# A nanobody against the bacterial protein EV215_1929

## The two chains and the site

The target is the putative regulatory protein EV215_1929 from Bacteria; the sequence may be one domain of it: MGVIRIGFGNIAMKNRIIAIVSPDTAPSKRLKERAKNENLLIDATNGKKTRALIITDSNHVIMSAINPETLLGRIEKGEK

The binder is a nanobody of 112 residues, and this is the starting design: EVQLVESGGGLVQAGGSLRLSCVASGIIVEDSILAWYRQPPGNERDWVATIEAELLIYADSVKGRFTVSRDNAKNTLYLQMNSLEPEDTATYYCWDEQDAIWGQGTLVTVSS

Backbone model:
């Protein structure tokens, strides 16, 4: 039962993550806007700059202020 | 523009203590999510500890022996290492979890 810390005390279920993408591309911005309009956008940034979009198998999009390289290390290596 | 500079490494006997420093520029340590990592000789880089706001999170292998702290006036992150063991021998790095910036590392050697 794996979890991953995504910043500022927020936690996501590791096995529910489909993708982690850069927030800075036009496709990513459209994905975020769609999630927002459908009430599926979760803001885990604590007001800091978004550095990753975490896409879940429930079609939620989670905004994280943690860079994707750090999140990858947490997923691959079991880092907390 | 963001820079992290580690210092305080050296040779220490098993059971001893060291304090490592990470001086930051281009970011404010108090407002940042920062971590300590270490790379033992011939091995991959391993996570040691993270500080975010008031939350301190430690790898199981260092819990109770290592303590992370900040000096906000000096914009500096610290790692206090006590009860050192030979397996703690590694190059220690400061990591900016938000900006994906590594420091240059400081070598800690623990001899038996």
């Amino acid at each position: 039962m794996g979890v991953i810390r995504i910043g500022f005390g927020n936690i996501a279920m590791k096995n529910r993550i489909i993708a982690i993408v850069s927030p800075d591309t036009a496709p990513s911005k459209r994905l975020k806007e769609r999630a927002k309009n459908e009430n599926l956008l979760i803001d885990a940034t604590n007001g800091k700059k978004t550095r990753a979009l975490i896409i879940t198998d429930s079609n939620h999009v989670i905004m994280s202020a943690i860079n994707p390289e750090t999140l990858l290390g947490r997923i691959e290596k079991g880092e907390k | 523009e963001v820079q992290l500079v580690e210092s305080g490494g050296g040779l220490v006997q098993a059971g001893g203590s060291l304090r490592l420093s990470c001086v930051a520029s281009g970011i404010i340590v108090e407002d940042s999510i920062l971590a300590w990592y270490r790379q033992p000789p011939g091995n991959e880089r391993d996570w040691v500890a993270t500080i975010e706001a008031e939350l301190l999170i430690y790898a199981d292998s260092v819990k109770g022996r290592f303590t992370v702290s900040r000096d906000n006036a000096k914009n500096t992150l610290y790692l206090q290492m006590n009860s050192l063991e030979p397996e703690d021998t590694a190059t220690y790095y400061c990591w900016d979890e938000q900006d994906a910036i590594w420091g240059q590392g400081t070598l800690v050697t623990v001899s038996s």

Residues are numbered sequentially along each chain as shown, not by an antibody scheme. Every structure and outcome here is computed, not measured: a structure prediction model scored each modelled interface, and its verdict on binding is all we have.

The site on the target is rich in positive charge. R5 and R51 lie in strands, R74 and K77 in helices, and K80 in a loop at the chain's end. Among them sits a small greasy patch, F8 and I66, with the polar residues N67 and T70 close by.

In the starting model, the binder's CDR1 residue I33 packed against F8 and I66. In CDR2, the E52 side chain hydrogen-bonded to the backbone of F8 and G9, while I57 lay against R5 and K80. CDR3 did much of the polar work: W95 hydrogen-bonded to T70, E97 formed a salt bridge with R74, and D99 formed one with R51. The framework helped at the edge, where D60 paired with K80 and Y37 hydrogen-bonded to E79. This design was the first template, the design against which each variant was compared.

## The CDR3 tip at R51

The first variant carried Q98F. It underperformed the template in silico. In the template, Q98 sat in CDR3 beside the target's R51, its backbone hydrogen-bonded to R51 and its side chain resting against the same residue. The model gave no pose for F98 that could be trusted, so its new contacts are unknown. Phenylalanine is bulkier than glutamine and cannot hydrogen-bond through its side chain, which may have suited this loop poorly, but the contacts do not settle the matter.

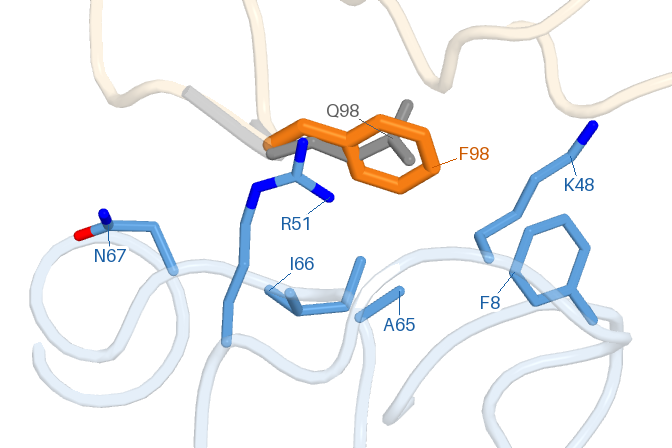
Close-up of Q98F, with the old side chain in gray, the new one in orange and target residues including F8, R51, A65 and N67 in blue. In every panel, a dashed line is a polar contact in that particular model; the text counts only contacts that most of the models share.

The next variant changed the neighboring residue, D99Y, and was a poorer predicted binder than the template. D99 had formed a salt bridge with the target's R51. Tyrosine carries no negative charge, so the likeliest reason is the loss of that pairing. The variant's own pose was too uncertain to show what Y99 did instead.

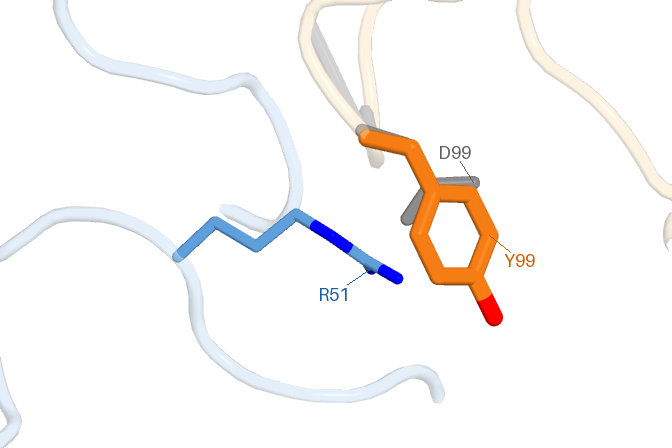
Close-up of D99Y, laid onto the earlier design's pose, with the target's R51.

## CDR1 and CDR2 around F8

D31W/I57Q/Y58D came next, and together these changes were predicted to weaken binding. D31 in CDR1 and Y58 in CDR2 had made only marginal contact, with the target's K48 and K80 respectively. I57 did more, packing on R5 and K80. Swapping it for polar glutamine may have cost some of that nonpolar contact, but the three changes were made together and the pose was unreliable, so none can be singled out.

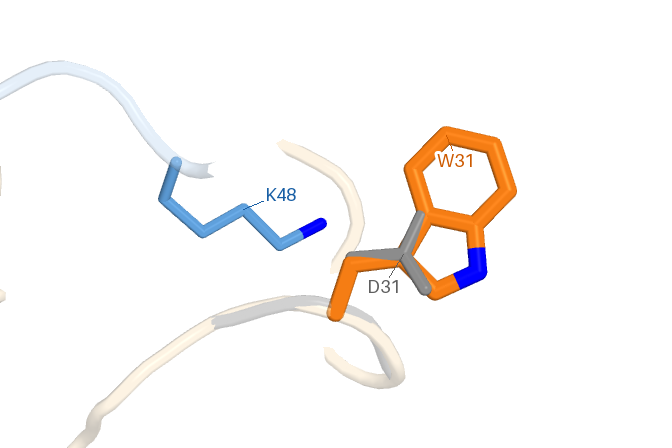
Close-up of D31W, laid onto the earlier design's pose, with the target's K48.

The variant I33V/E52D/E97D shortened three binder side chains while keeping their chemical character. It was a poorer predicted binder. I33 had packed on F8 and I66, E52 had hydrogen-bonded to the backbone of F8 and G9, and E97 had reached R74 with its charge. Each replacement is one carbon smaller, so lost reach is a reasonable inference, though the model gave no dependable pose and the shares of the three cannot be separated.

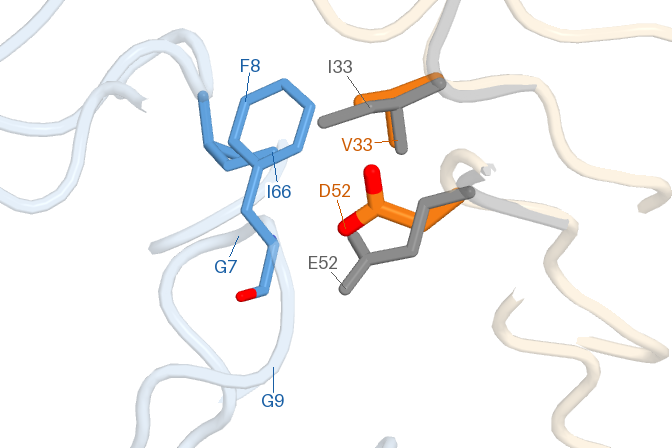
Close-up of I33V and E52D, laid onto the earlier design's pose, with the target's G7, F8, G9 and I66.

With I33W alone, the variant underperformed the template in silico. Tryptophan is hydrophobic, as the greasy pair F8 and I66 would seem to invite, but it is much larger than isoleucine. Excess size may have been the problem. No confident placement of W33 emerged to test that idea.

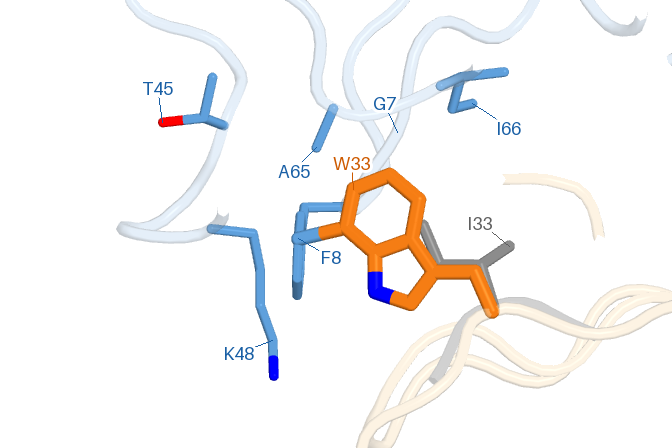
Close-up of I33W, with target residues including G7, F8, K48 and I66.

D31Y/Q98N/D99P was predicted to be deleterious as a set. D31 had been a peripheral neighbor of K48, whereas Q98 and D99 both engaged R51, the latter through a salt bridge. Proline has no charge to offer R51, so D99P is a plausible contributor, in line with the D99Y result. The combination does not prove it, and the pose could not be relied upon.

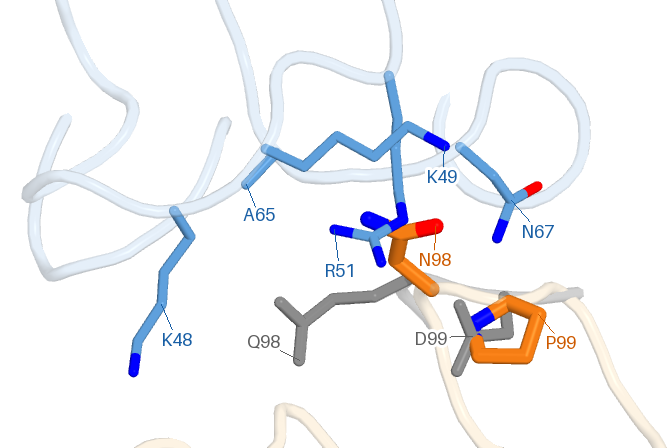
Close-up of Q98N and D99P, laid onto the earlier design's pose, with target residues including K48, R51 and N67.

E52I, a single change in CDR2, was predicted to weaken binding. The glutamate had packed on G7 and F8 and hydrogen-bonded through its side chain to the target backbone at F8 and G9. Isoleucine can offer hydrophobic contact but no side-chain hydrogen bond, which probably explains the drop. Where I52 would have settled remained unclear.

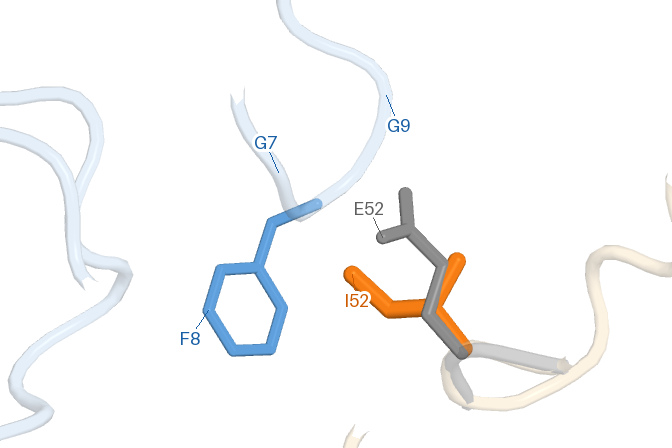
Close-up of E52I, laid onto the earlier design's pose, with the target's G7, F8 and G9.

The variant E52P/L55F/Y58S altered CDR2 at three places and was a poorer predicted binder than the template. Of the three original residues, only E52 had substantial contacts; L55 grazed R5 and Y58 grazed K80. Proline, like isoleucine, cannot replace the glutamate's side-chain hydrogen bonds. That makes E52P a likely contributor, but the other two changes were not tested separately, and the model was unsure of the pose.

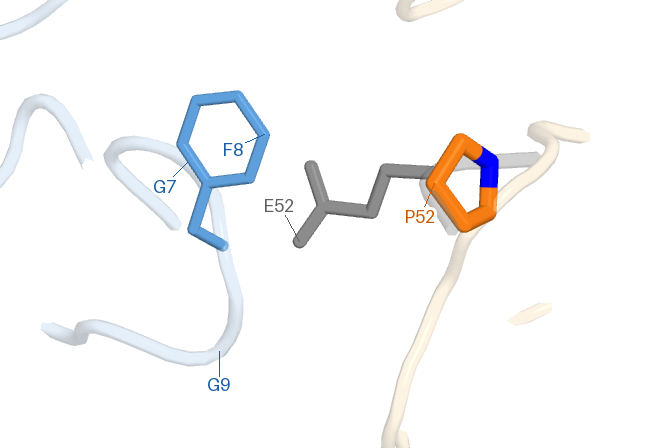
Close-up of E52P, laid onto the earlier design's pose, with the target's G7, F8 and G9.

I33F was a single change in CDR1, and it outperformed the template in silico by a wide margin. F33 kept the contacts of I33, packing on the target's F8 and I66. Around it, the modelled interface shifted: E52 gave up its hydrogen bonds to the F8 and G9 backbone and instead formed a salt bridge with R74, L55 now packed on R5, and W95 packed on E69. A plausible reading is that a flat aromatic ring of this size suits the greasy patch, being larger than isoleucine yet smaller than tryptophan. The change was carried forward, and the I33F design became the template.

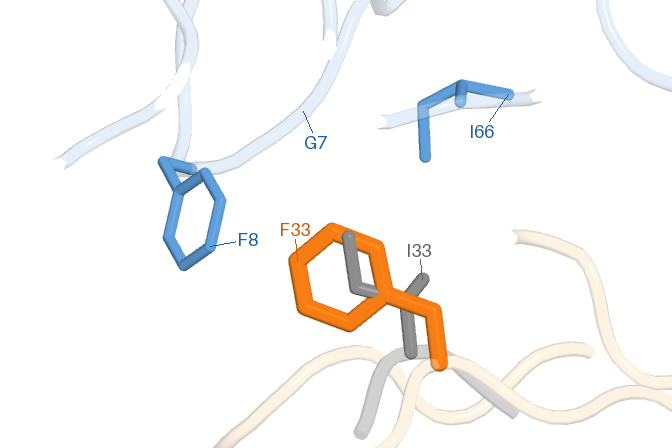
Close-up of I33F, with the target's G7, F8 and I66.

## CDR3 from R51 to T70

Q98F was then made on the new template, and the variant was a poorer predicted binder. This time the pose was readable. F98 kept the backbone hydrogen bond to R51 and packed on R51, A65 and I66, more of the target than Q98 had touched. Against that, L55 lost its packing on R5. Whether that loss outweighed the added hydrophobic contact is uncertain; the contacts alone do not explain the result.

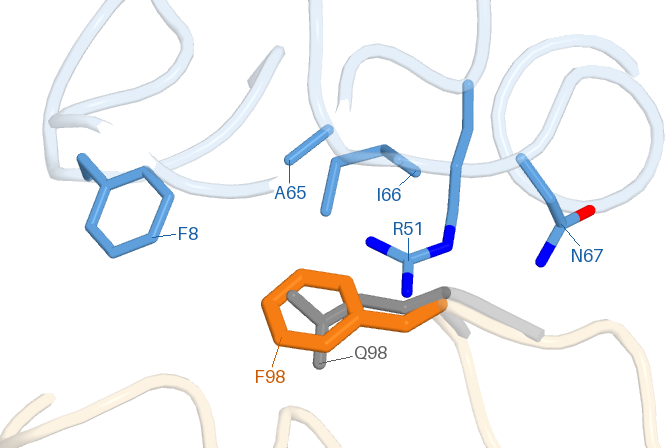
Close-up of Q98F on the I33F design, with target residues including F8, R51, A65 and I66.

W95F, also in CDR3, was predicted to weaken binding greatly. W95 had packed on the target's E69 and hydrogen-bonded to T70. Phenylalanine is smaller and has no side-chain group able to form that hydrogen bond, so the loss of both size and polarity is a sensible inference. The model did not offer a firm position for F95.

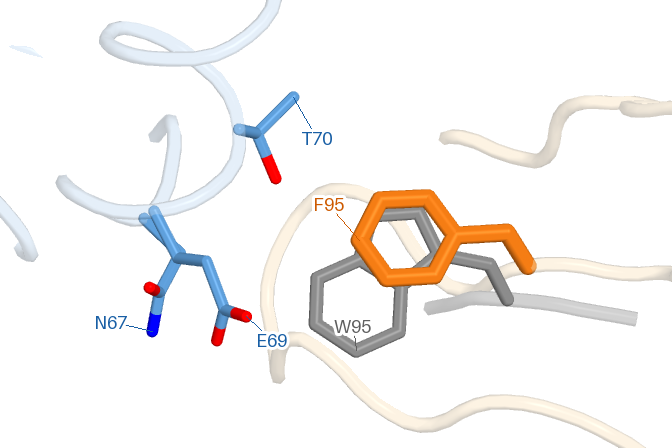
Close-up of W95F, with the target's N67, E69 and T70.

A100G removed a single methyl group, and the variant was predicted to be neutral. A100 had packed lightly on the target's N67, and G100 scarcely reached it. So small a contact was probably worth little here. The template stayed as it was, with A100 in place.

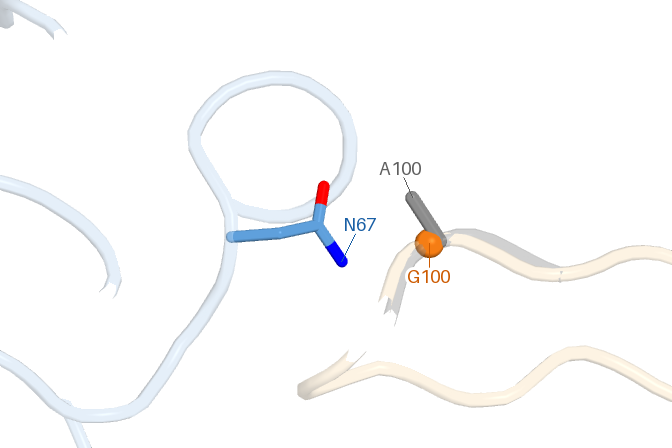
Close-up of A100G, with the target's N67.

The variant I57V/Q98F/A100G joined one CDR2 change to two in CDR3. It was a far better predicted binder than the template. F98 kept its backbone hydrogen bond to R51 and packed on F8, R51 and A65, while F33 added contact with G7. There were small costs: V57 held on to K80 but no longer packed on R5, G100 hardly met N67, and Y37 lost its packing on E79. The extra hydrophobic contact at F8 and A65 may have helped. Yet on this same template Q98F alone had been worse and A100G alone neutral, while I57V was never tested by itself. The gain therefore belongs to the combination. All three changes were carried forward into the new template.

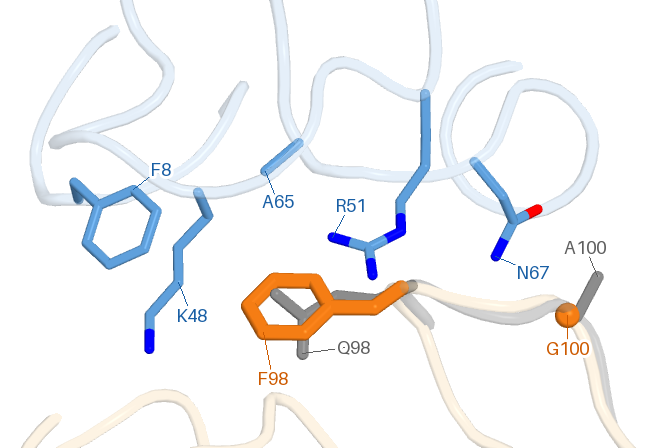
Close-up of Q98F and A100G, with target residues including F8, R51, A65 and N67.

## CDR2 and CDR3 facing the arginines

L55G/Y58W/F98Y was much the poorer predicted binder when set against this template. L55 had packed on the target's R5, and F98 on F8, R51 and A65; Y58 had only brushed K80. Glycine has no side chain with which to cover R5, and tyrosine adds a polar hydroxyl to a ring in a largely hydrophobic setting. Either could have hurt, but the changes were not separated and the pose was not dependable.

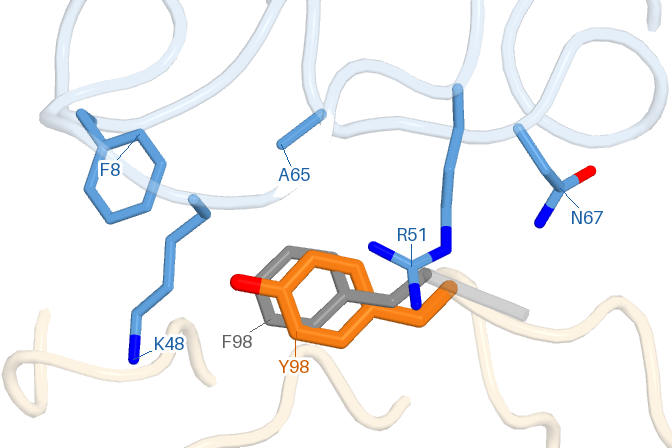
Close-up of F98Y, with target residues including F8, R51, A65 and N67.

E97Y, made alone in CDR3, was predicted to be strongly deleterious. The E97 side chain had formed a salt bridge with the target's R74 and packed on T70, while its backbone hydrogen-bonded with N67. Tyrosine has no negative charge for R74, and the loss of that salt bridge is the simplest explanation. The pose of the variant was too doubtful to say whether the backbone bonds survived.

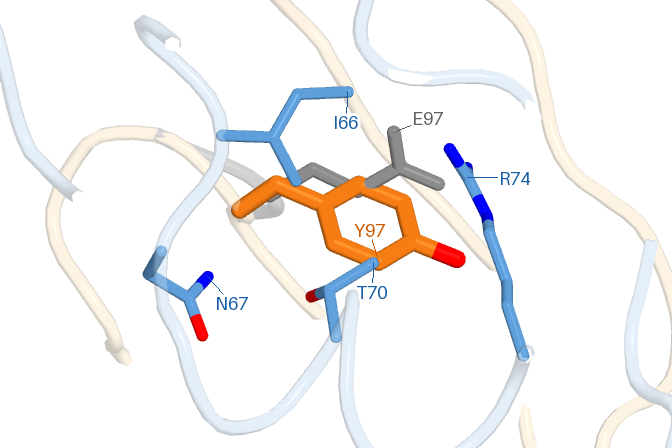
Close-up of E97Y, laid onto the earlier design's pose, with the target's I66, N67, T70 and R74.

F98E placed an acid near R51, and the variant underperformed the template in silico by a large margin. The proximity of a positive charge might suggest a favorable pairing, but F98 had also packed on F8 and A65. Glutamate is a poor substitute for a ring against those hydrophobic residues, which probably accounts for the drop. No trustworthy pose showed whether it reached R51 at all.

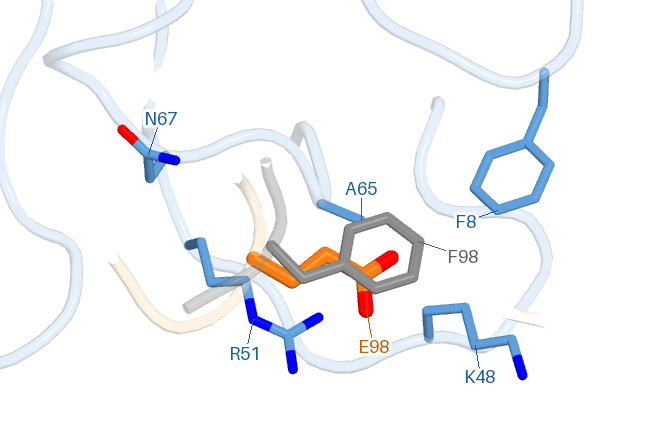
Close-up of F98E, laid onto the earlier design's pose, with target residues including F8, R51 and A65.

The variant E52Y/W95Y/E97Y put tyrosine at three contact positions and was predicted to weaken binding severely. In the template, E52 had formed salt bridges with R5 and R74, E97 had paired with R74, and W95 had contacted E69 and T70. Removing two negative charges opposite arginines is a likely cause, and E97Y had already been harmful alone. How much E52Y or W95Y added cannot be told, and the modelled placement was uncertain.

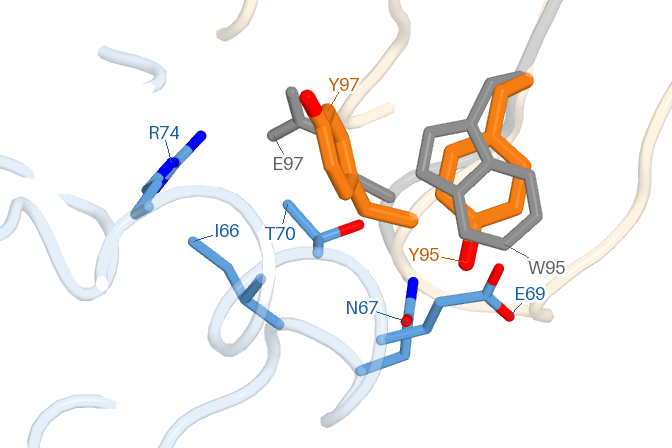
Close-up of W95Y and E97Y, laid onto the earlier design's pose, with target residues including N67, E69, T70 and R74.

## CDR1 and the start of CDR3

F33I restored the original CDR1 residue within the current template, and it proved a far poorer predicted binder. F33 had packed on the target's G7, F8 and I66. Isoleucine is hydrophobic too, but smaller and not aromatic, so the ring itself appears to matter. This agrees with the earlier gain from I33F, now seen in reverse on a different template, although the new pose was not secure.

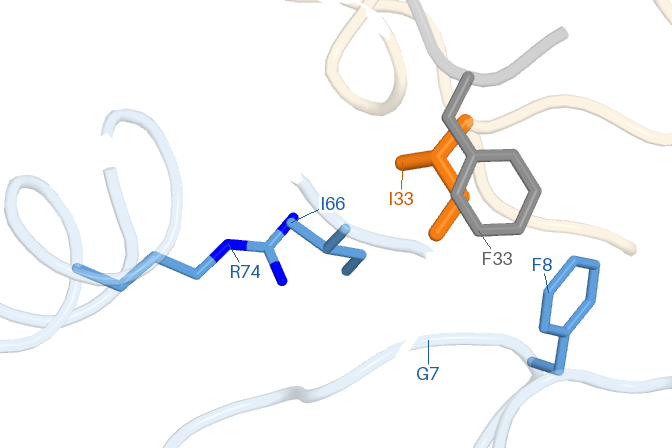
Close-up of F33I, with the target's G7, F8, I66 and R74.

D31T/F33M/D96W was predicted to be strongly deleterious. F33 had been packing on G7, F8 and I66, and the backbone of D96 had hydrogen-bonded to N67; D31 had barely approached K48. Methionine is hydrophobic but lacks an aromatic ring, so F33M may well have contributed. Bulky D96W could have disturbed the loop as well, and without a firm pose the two cannot be disentangled.

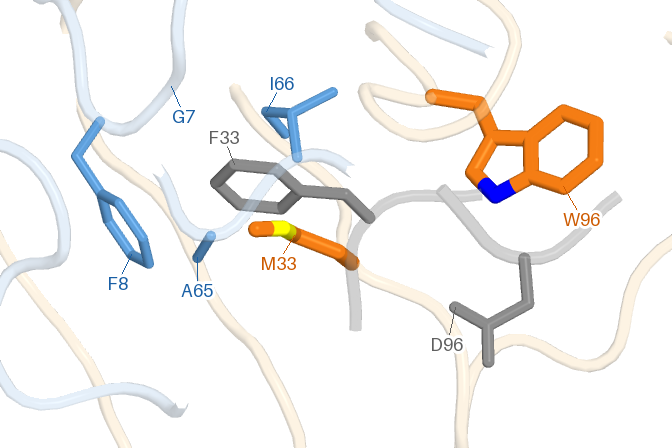
Close-up of F33M and D96W, with the target's G7, F8, A65 and I66.

## The final complex

The best design overall was the last template, which differs from the start by I33F/I57V/Q98F/A100G. It was a far better predicted binder than the starting design, and its modelled interface was confident: EVQLVESGGGLVQAGGSLRLSCVASGIIVEDSFLAWYRQPPGNERDWVATIEAELLVYADSVKGRFTVSRDNAKNTLYLQMNSLEPEDTATYYCWDEFDGIWGQGTLVTVSS

In that model, F33 and F98 covered the greasy surface around F8. E52 paired with R5 and R74, E97 with R74, and D99 with R51. At the edge, the framework residues D60 and E44 formed salt bridges with K80 and K77.

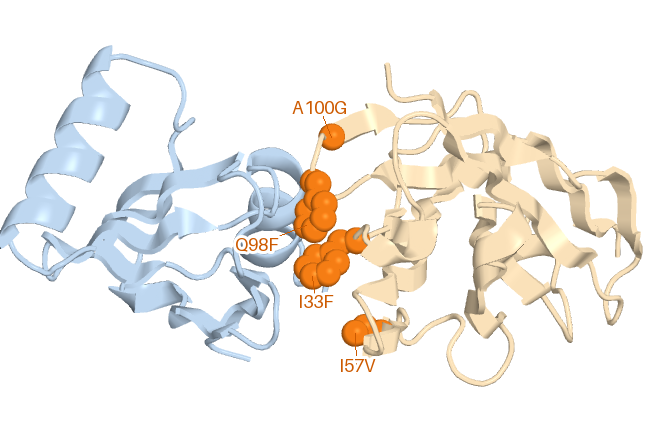
The whole final complex, with the target in pale blue, the binder in pale orange, and the side chains that differ from the start shown as orange spheres.

## What this target wants from a binder

The predictions favor a hydrophobic center ringed by acids. At position 33, facing F8 and I66, they favor phenylalanine. Isoleucine was worse on two templates and tryptophan on one; valine and methionine also appeared in poorer variants, but always alongside other changes.

Acids are favored opposite the arginines. E97 has the strongest support, since losing its charge was very costly in a single change. D99, facing R51, and E52 are each backed by a single change on the starting template, before E52's partners shifted from the F8 and G9 backbone to R5 and R74. Shortening E52 and E97 to aspartate came with a loss too, though only in combination with I33V.

At position 95, the predictions favor tryptophan, which combines bulk with a hydrogen bond to T70; phenylalanine was much worse. Position 98 depends on its surroundings. Phenylalanine was worse alone on two templates, yet belonged to the best combination, and once there it was far better than glutamate. Position 57 seems to accept isoleucine or valine, with the evidence for either tied to other changes, and position 100 tolerated glycine in place of alanine.

What the predictions advise against is replacing the acids that face R51 and R74 with uncharged residues, putting a charge at position 98 once its ring packs on F8, or assuming that any large hydrophobic residue will do at position 33. They also caution against judging a change by one background alone, as Q98F showed.